# Side-chain choices in a minibinder for a ketosteroid isomerase homolog

The target was a ketosteroid isomerase homolog from Actinomycetes, and the binder was a helical miniprotein of 67 residues.

Target sequence: MTTDHDVLRQHIAEWVELFNRGDAAAVDEFYADDGLLVPVPGHPVSGPARTAATQYLMDRGARMSAEVRRCYVAGDIALLIVDWALEGIGMVGTATDVLRREADGRWRYVIDNPAGVG

Starting binder: MTKEEARKLYNKYLGDDEEEFEDIVDAGKGDEDAAAVLLLQYAYMYGMFGDLDIESFEKEFDEIYYR

The two are predicted to dock like this:
């Protein structure tokens, strides 16, 4: 039986794989319609601005790796602590991501926060 | 934030490279809010490796973007 922890780790792995393919529209399926990305601390974006921020990193040749450090599940809400790196541009961080299990059974980002506590 | 407001911030803090500025804004694909966030994202990345006064940039950015 696949646990929620296993599903959430797979969500991160699949997101990273799609990110590394360079098509930001393909990763949009991982976000709730109102899901936020915080590309700069204090400045959340959603919708087309979220996709543009993601595509910008892809277009600069960034290649991501990520490892889930902690995964906390409370019903249909999850908090993930994710160590990530963008090879090629020398960026690293620890994200604090909030996901929700939606009606179709799929976990989606509500808050994608790569800077974490920053 | 209009393109001209964004250009003024870019020129004040980041540089005078018009091609670079246009590339940043064009990545927003005609969405002014997306372009502004991309400029802020660029400034944040630039500040990691340079002498940018990111606090002053962000303050001016916020005064325009959240007006």
């Amino acid at each position: 039986m696949t646990t929620d922890h296993d599903v959430l780790r797979q969500h991160i792995a699949e997101w990273v794989e799609l990110f590394n393919r360079g098509d930001a529209a393909a990763v949009d399926e991982f976000y709730a319609d109102d899901g936020l990305l915080v590309p700069v601390p204090g400045h959340p974006v959603s919708g087309p601005a979220r996709t543009a921020a993601t595509q910008y990193l892809m277009d600069r040749g960034a290649r991501m790796s990520a490892e889930v450090r902690r995964c906390y599940v409370a019903g249909d809400i999850a908090l993930l602590i994710v160590d990530w790196a963008l090879e090629g541009i020398g960026m690293v961080g620890t994200a604090t991501d909030v996901l929700r299990r939606e009606a179709d059974g799929r976990w989606r980002y509500v808050i994608d926060n790569p800077a974490g506590v920053g | 934030m209009t393109k001209e407001e964004a250009r003024k911030l870019y020129n004040k803090y980041l540089g005078d490279d018009e091609e670079e500025f246009e590339d940043i804004v064009d990545a927003g694909k005609g969405d002014e809010d997306a372009a502004a966030v991309l400029l802020l994202q660029y400034a944040y990345m630039y500040g990691m490796f340079g002498d940018l006064d990111i606090e002053s940039f962000e303050k001016e950015f916020d005064e325009i973007y959240y007006r």

The site on the target comprised a loop from Pro39 to Val45, a helical stretch from Pro48 to Arg60, and nearby Ile89 and Met91. The starting binder faced it with helices 3 and 4. Every structure and outcome here was computed, and none was measured in the lab. Each mutant was compared with its parent, the best design up to that point.

## 1. Tyr46Phe

Tyr46Phe, in the binder's helix 3, left predicted binding about the same. Neither ring made steady contact with the target, so the hydroxyl apparently had little to contribute in this setting. The starting design remained the parent.

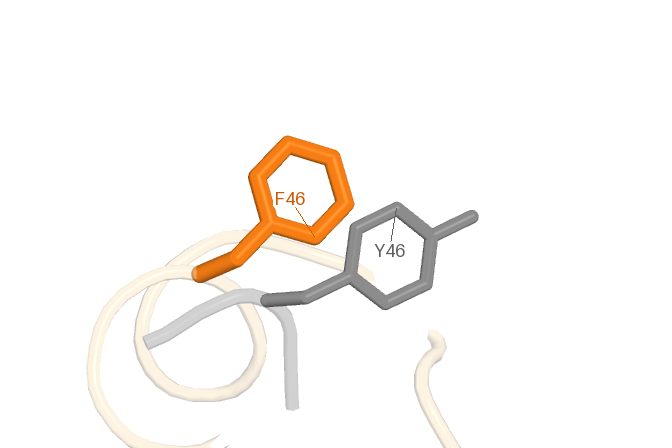
Tyr46Phe, with no target residue near enough to draw; close-ups show old side chains in gray, new ones in orange and target residues in blue. Only one of the repeated predictions is pictured each time, with dashes for its possible hydrogen bonds; the description keeps to bonds found in a majority of the models.

## 2. Leu38Phe and Phe61Met

With Leu38Phe and Phe61Met, the design ranked lower and was dropped. Leu38, in helix 3, had rested on the target's Ala52, Ala53 and Tyr56, while Phe61, in helix 4, had lain against the target's His43. The mutant could not be placed reliably on the target. Crowding at 38 or loss of the ring at 61 could have been responsible.

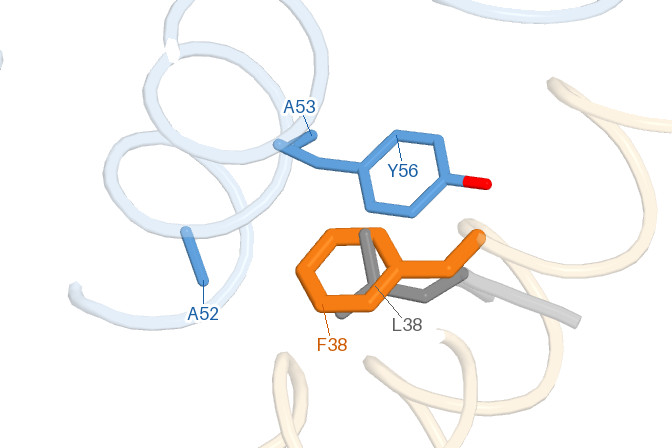
Leu38Phe beside the target's Ala52, Ala53 and Tyr56.

## 3. Leu40Val and Tyr44Ile

The helix 3 pair Leu40Val and Tyr44Ile was predicted to weaken binding and was discarded. Both original residues had touched the target's loop, Leu40 at Val40 and His43, and Tyr44 at Val40 and Pro41. No trustworthy bound arrangement emerged for the mutant. Both replacements are smaller and beta-branched, so lost reach or a less stable helix was plausible.

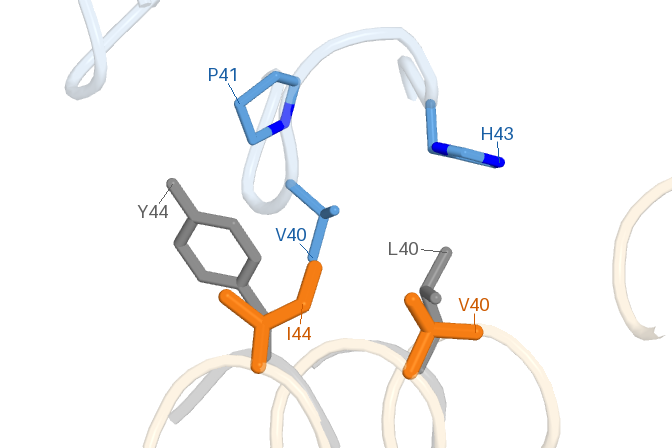
Leu40Val and Tyr44Ile laid onto the parent's pose, with the target's Val40, Pro41 and His43.

## 4. Val37Ile and Tyr65Leu

Combining Val37Ile in helix 3 with Tyr65Leu in helix 4 barely changed the ranking, and the parent stayed. Isoleucine met the target's Val45 just as valine had, and neither residue at 65 held a steady contact. The binder's Phe49 reached the target's Met91 while its Tyr66 left the target's His43, possibly an even trade.

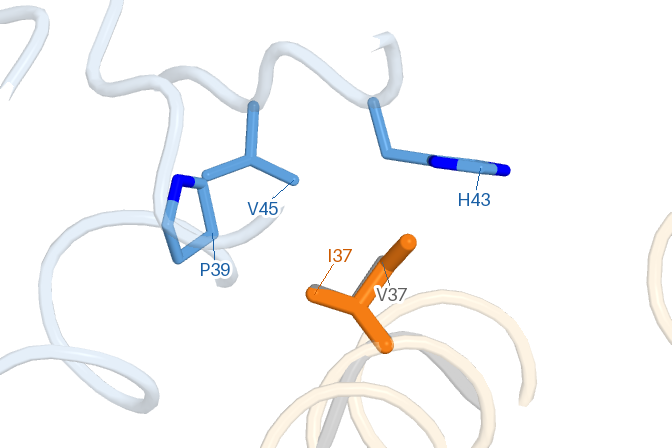
Val37Ile near the target's Pro39, His43 and Val45.

## 5. Val37Ile and Leu38Gly

Val37Ile together with Leu38Gly ranked about level with the parent and was not kept. Ile37 again sat on the target's Val45. Glycine gave up leucine's packing on the target's Ala52 and Ala53 and only grazed Tyr56. The binder's Gln41 picked up that tyrosine, while its Met45 lost the target's Leu57. Removing a whole side chain at so little cost suggested that leucine had not been an ideal fit.

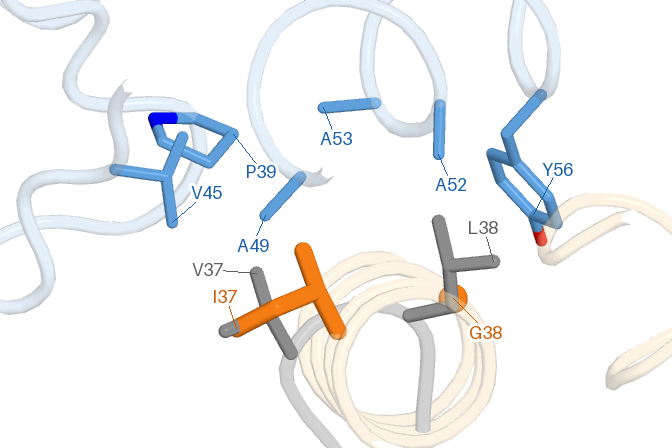
Val37Ile and Leu38Gly facing the target's Val45, Ala49, Ala52, Ala53 and Tyr56.

## 6. Leu38Val

On its own, Leu38Val was predicted to strengthen binding, and this mutant became the parent. Valine kept the contacts with the target's Ala52 and Tyr56 but not Ala53, and the binder's neighboring Val37 gained the target's Ala49. Alanines leave a helix surface fairly flat, so a compact hydrophobic side chain may have let the two helices settle together more comfortably.

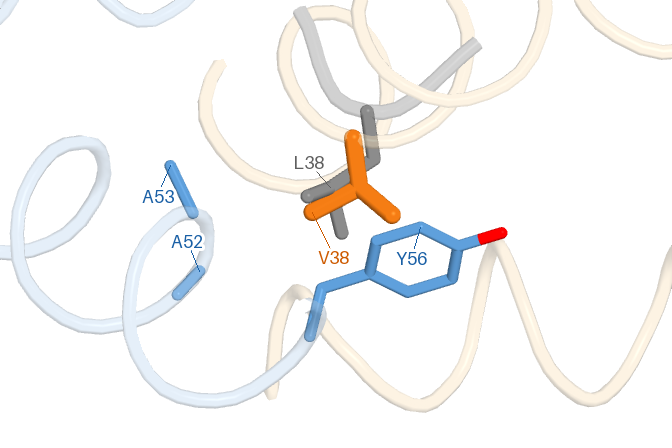
Leu38Val against the target's Ala52, Ala53 and Tyr56.

## 7. Leu40Asn

Leu40Asn had little effect on predicted binding and was not carried forward. Leucine had packed against the target's Val40 and His43, whereas the polar asparagine only brushed them. That packing seemed dispensable, which cast some suspicion on Tyr44Ile in mutant 3, although that substitution was never tested alone.

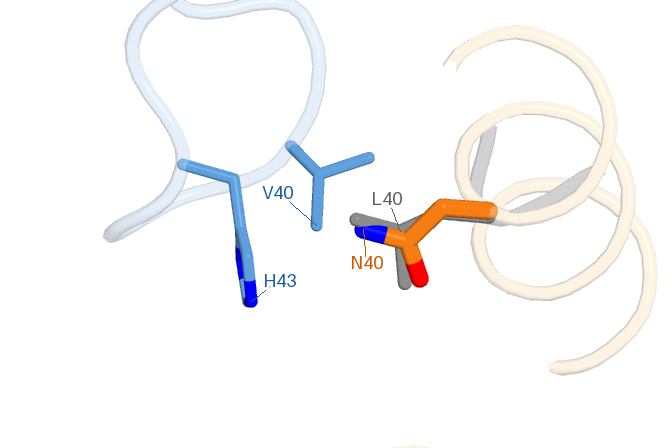
Leu40Asn next to the target's Val40 and His43.

## 8. Val38Tyr

The Val38Tyr mutant ranked lower, so valine stayed. Tyrosine kept contact with the target's Tyr56 and hydrogen-bonded to Asp59, but lost Ala52. The binder's Ala34 also left the target's Ala49, while its Asp31, Val37 and Tyr66 found new contacts. The large ring probably shifted the binder, and the new hydrogen bonding did not make up for it.

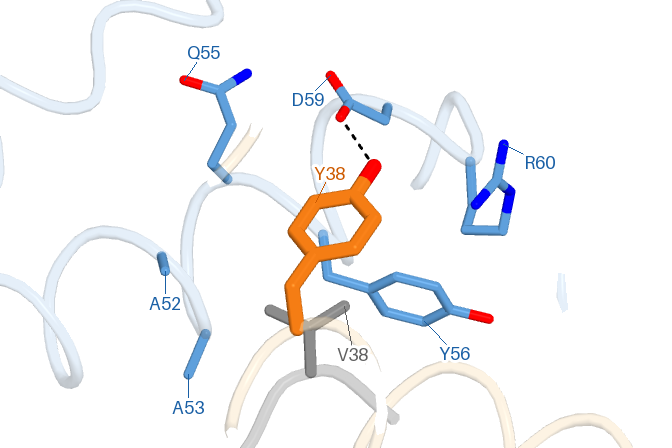
Val38Tyr with the target's Ala52, Tyr56, Asp59 and neighboring residues.

## 9. Asp62Glu

Lengthening a helix 4 acid with Asp62Glu left the ranking essentially unchanged. Glutamate preserved aspartate's hydrogen bond to the target's His43 and added some packing, and the binder's Tyr66 also hydrogen-bonded to that histidine. Either carboxylate appeared to serve, and the parent kept Asp62.

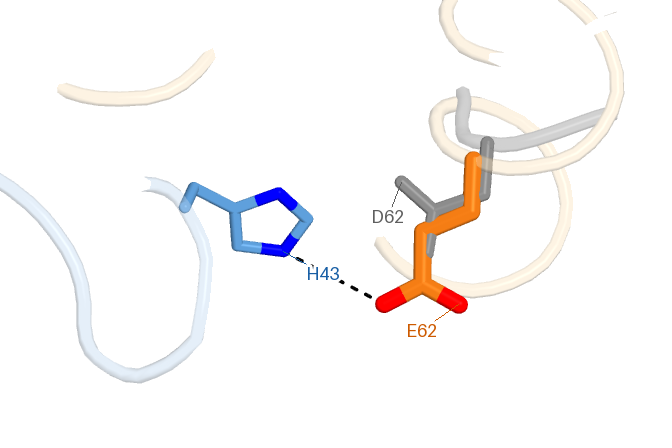
Asp62Glu beside the target's His43.

## 10. Gln41Met and Tyr42Arg

Gln41Met and Tyr42Arg, both in helix 3, were together predicted to strengthen binding and gave the next parent. Gln41 had touched the target's Ala53 and Tyr56 and hydrogen-bonded to the Ala53 backbone. Methionine gave up that bond, kept the packing and reached the target's Pro39. Arg42 lay on the target's Tyr56 as tyrosine had, but brought a positive charge near the target's Arg60. A flexible nonpolar chain among nonpolar neighbors was an appealing explanation, though the two effects were not separated.

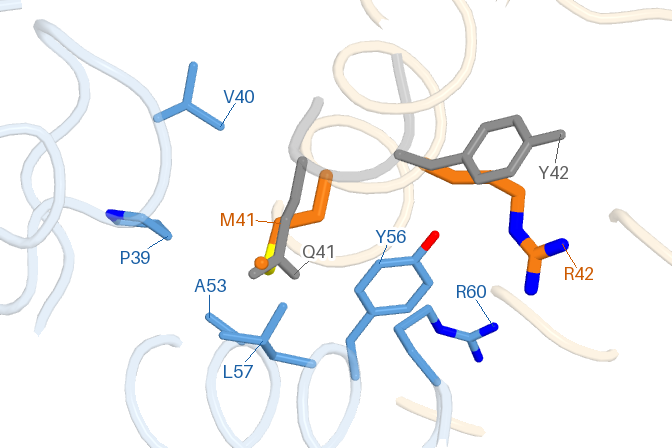
Gln41Met and Tyr42Arg with the target's Pro39, Ala53, Tyr56 and Arg60.

## 11. Phe61Ile

Phe61Ile ranked far lower and was rejected. In this parent, the phenylalanine only skimmed the target's His43, and isoleucine made no steady contact. The binder's Val37 lost the target's Ala49, its Glu58 lost His43, and its Arg42 moved away from Arg60. These modest changes did not explain so large a drop. The ring may have supported the binder's own fold or the position of helix 4.

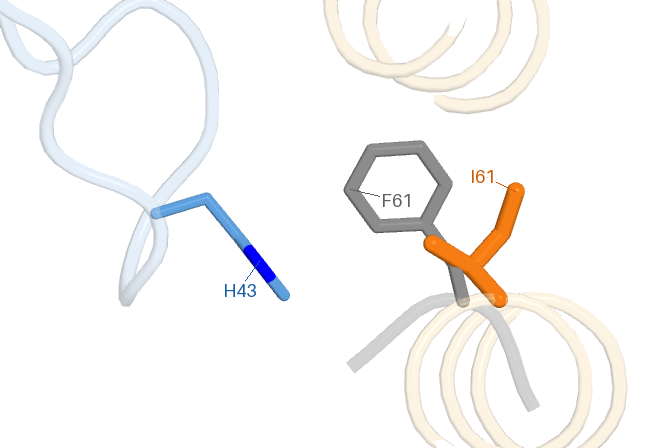
Phe61Ile near the target's His43.

## 12. Met41Trp and Tyr65Val

Predicted binding weakened sharply with Met41Trp and Tyr65Val, and neither was kept. Tryptophan retained the target's Pro39 and Ala53 and reached Leu37 and Leu57, but lost Tyr56, which the binder's Ile24 and Ala27 now touched. Val65 lacked tyrosine's faint contact with the target's Val45 and Ala49, and the binder's Tyr66 came off the target's His43. The bulky indole may have forced a poorer fit, but valine in helix 4 could also have contributed.

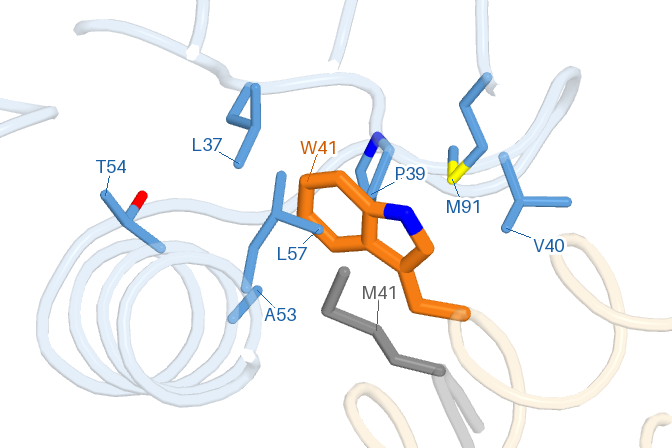
Met41Trp among the target's Leu37, Pro39, Ala53 and Leu57.

## 13. Val38Ala and Met41Ser

Shrinking two side chains with Val38Ala and Met41Ser put the design far below the parent, which was retained. The original pair had covered the target's Pro39, Ala52, Ala53 and Tyr56, and without them the modelled placement was uncertain. Too much nonpolar surface had probably been removed. Since glycine at 38 had been tolerated in an earlier background, Ser41 was the stronger suspect, without being isolated.

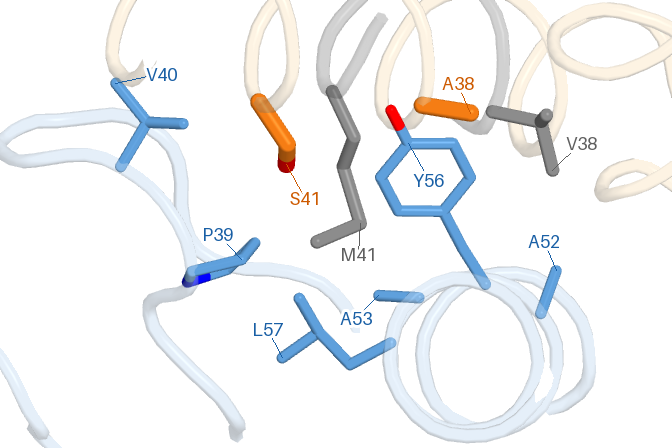
Val38Ala and Met41Ser with the target's Pro39, Ala52, Ala53 and Tyr56.

## 14. Leu40Tyr and Arg42Gln

Leu40Tyr paired with Arg42Gln ranked lower and was set aside. Tyr40 kept leucine's contacts with the target's Val40 and His43. Gln42 removed the like charge near the target's Arg60 and hydrogen-bonded to Tyr56 while still packing against it. However, the binder's Val37, Val38 and Met45 lost the target's Ala49, Ala52 and Tyr56, respectively. That loosening along the helix may have outweighed the local gains and a new contact between the binder's Phe49 and the target's Met91.

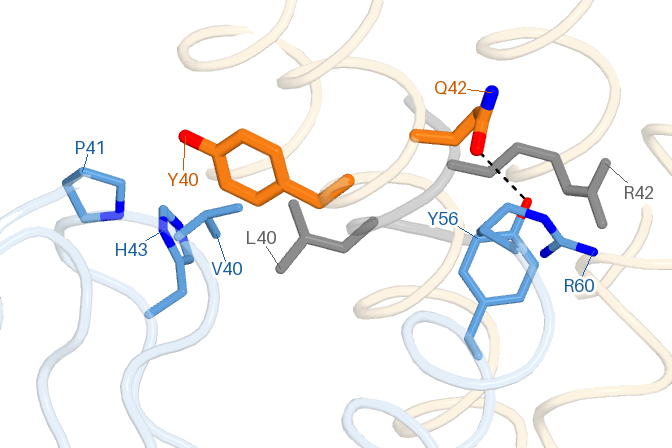
Leu40Tyr and Arg42Gln with the target's Val40, His43, Tyr56 and Arg60.

## 15. Met45Tyr

Met45Tyr, late in helix 3, was predicted to strengthen binding and was adopted into the parent. Methionine had touched the target's Tyr56 and Met91, while tyrosine lay against Tyr56, Leu57 and Arg60. The binder's Arg42 was no longer close to that arginine, and its Ala34 and Tyr66 gained the target's Pro48 and Pro44, respectively. An aromatic face probably suited this patch, since it can pack on rings, aliphatic groups and arginine alike.

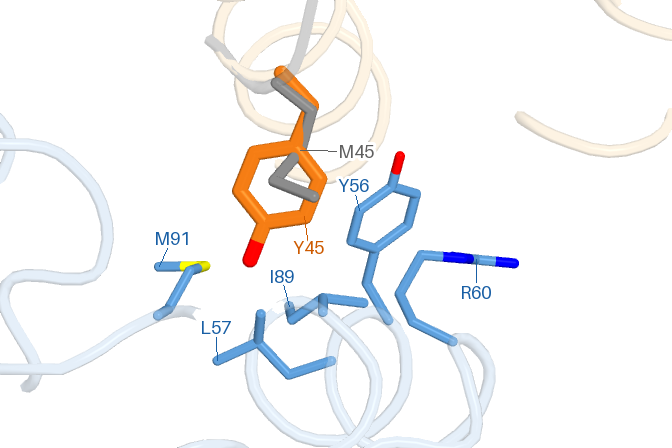
Met45Tyr with the target's Tyr56, Leu57, Arg60 and Met91.

## 16. Asp23Glu

The ranking hardly moved with Asp23Glu, in helix 2. The charge was conserved and neither acid steadily touched the target, so the parent stood.

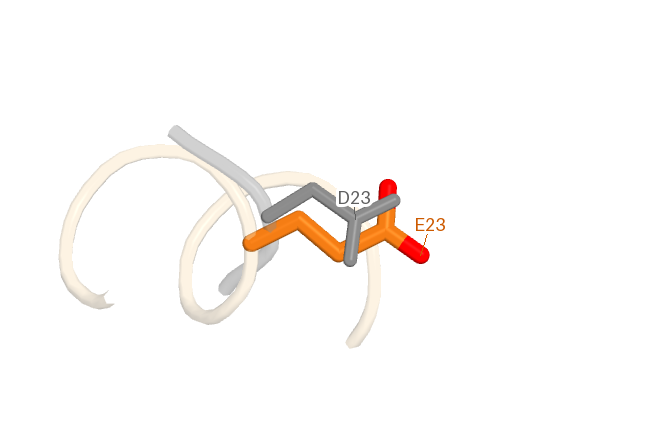
Asp23Glu, with no target residue close enough to show.

## 17. Val37Ile and Tyr46Phe

Val37Ile combined with Tyr46Phe ranked higher, and both were carried forward. Ile37 kept the target's Val45 but lost Ala49 and Ala53. Tyr46 had made no steady contact, whereas Phe46 nestled against the target's Tyr56, Arg60, Ile89 and Met91. The binder's Tyr45 left Tyr56 and Arg60 and hydrogen-bonded to the backbone of the target's Pro39, and the binder's Phe61 packed against His43.

Burying a ring with no hydroxyl to satisfy could explain the gain, but neither substitution was isolated in this parent. Both had appeared in earlier neutral mutants, so the benefit seemed to depend on their pairing or on the intervening substitutions.

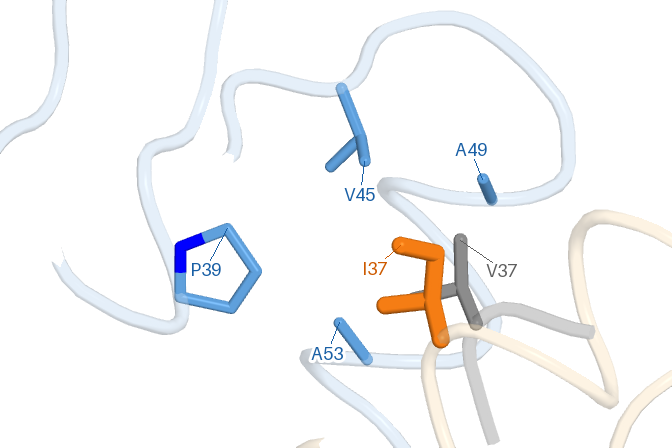
Val37Ile near the target's Pro39, Val45, Ala49 and Ala53.

## 18. Asp26Ser

Asp26Ser, in helix 2, left predicted binding much as it was and was not adopted. Neither residue had a steady partner on the target. The binder's Phe61 slipped off the target's His43 at no evident cost.

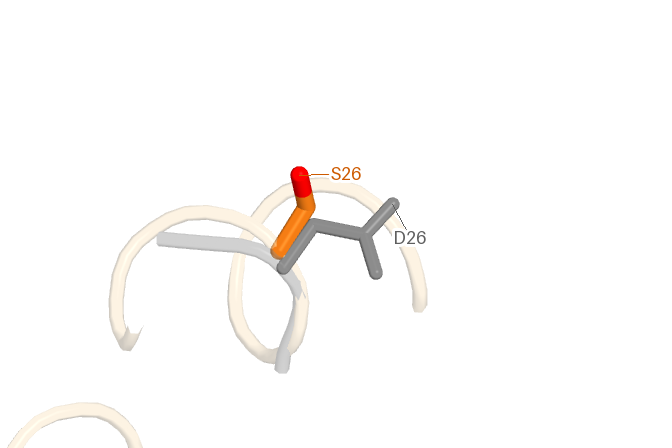
Asp26Ser, with no target residue within drawing distance.

## The best design and what the target favored

Mutant 17 was the best overall, ranking far higher than the start with a confidently predicted interface. It carried Val37Ile, Leu38Val, Gln41Met, Tyr42Arg, Met45Tyr and Tyr46Phe.

Final binder: MTKEEARKLYNKYLGDDEEEFEDIVDAGKGDEDAAAIVLLMRAYYFGMFGDLDIESFEKEFDEIYYR

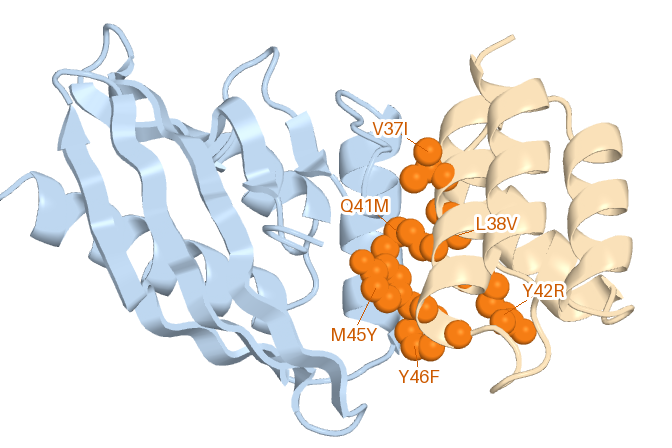
The whole final complex, with the target in pale blue, the binder in pale orange and side chains that differ from the start as orange spheres.

The predictions favored a largely nonpolar face on the binder's helix 3, sized to the surface opposite. Position 38 did best with compact valine against the target's Ala52 and Tyr56, and position 41 with flexible methionine across Pro39, Ala53 and Tyr56. Rings suited the end of the helix, with Tyr45 bonding to the target's Pro39 backbone and Phe46 covering Tyr56, Arg60, Ile89 and Met91. Along the target's loop, the binder's Ile37 met Val45 and its Tyr44 met Val40 and Pro41, while an acid at 62 and the rings of Phe61 and Tyr66 attended His43.

The predictions argued against an aromatic at 38 and against replacing Phe61 with isoleucine. On the weaker evidence of paired substitutions, they also disfavored tryptophan or serine at 41 and isoleucine at 44. Added hydrogen bonds were not enough where packing between the binder's and the target's helices was disturbed.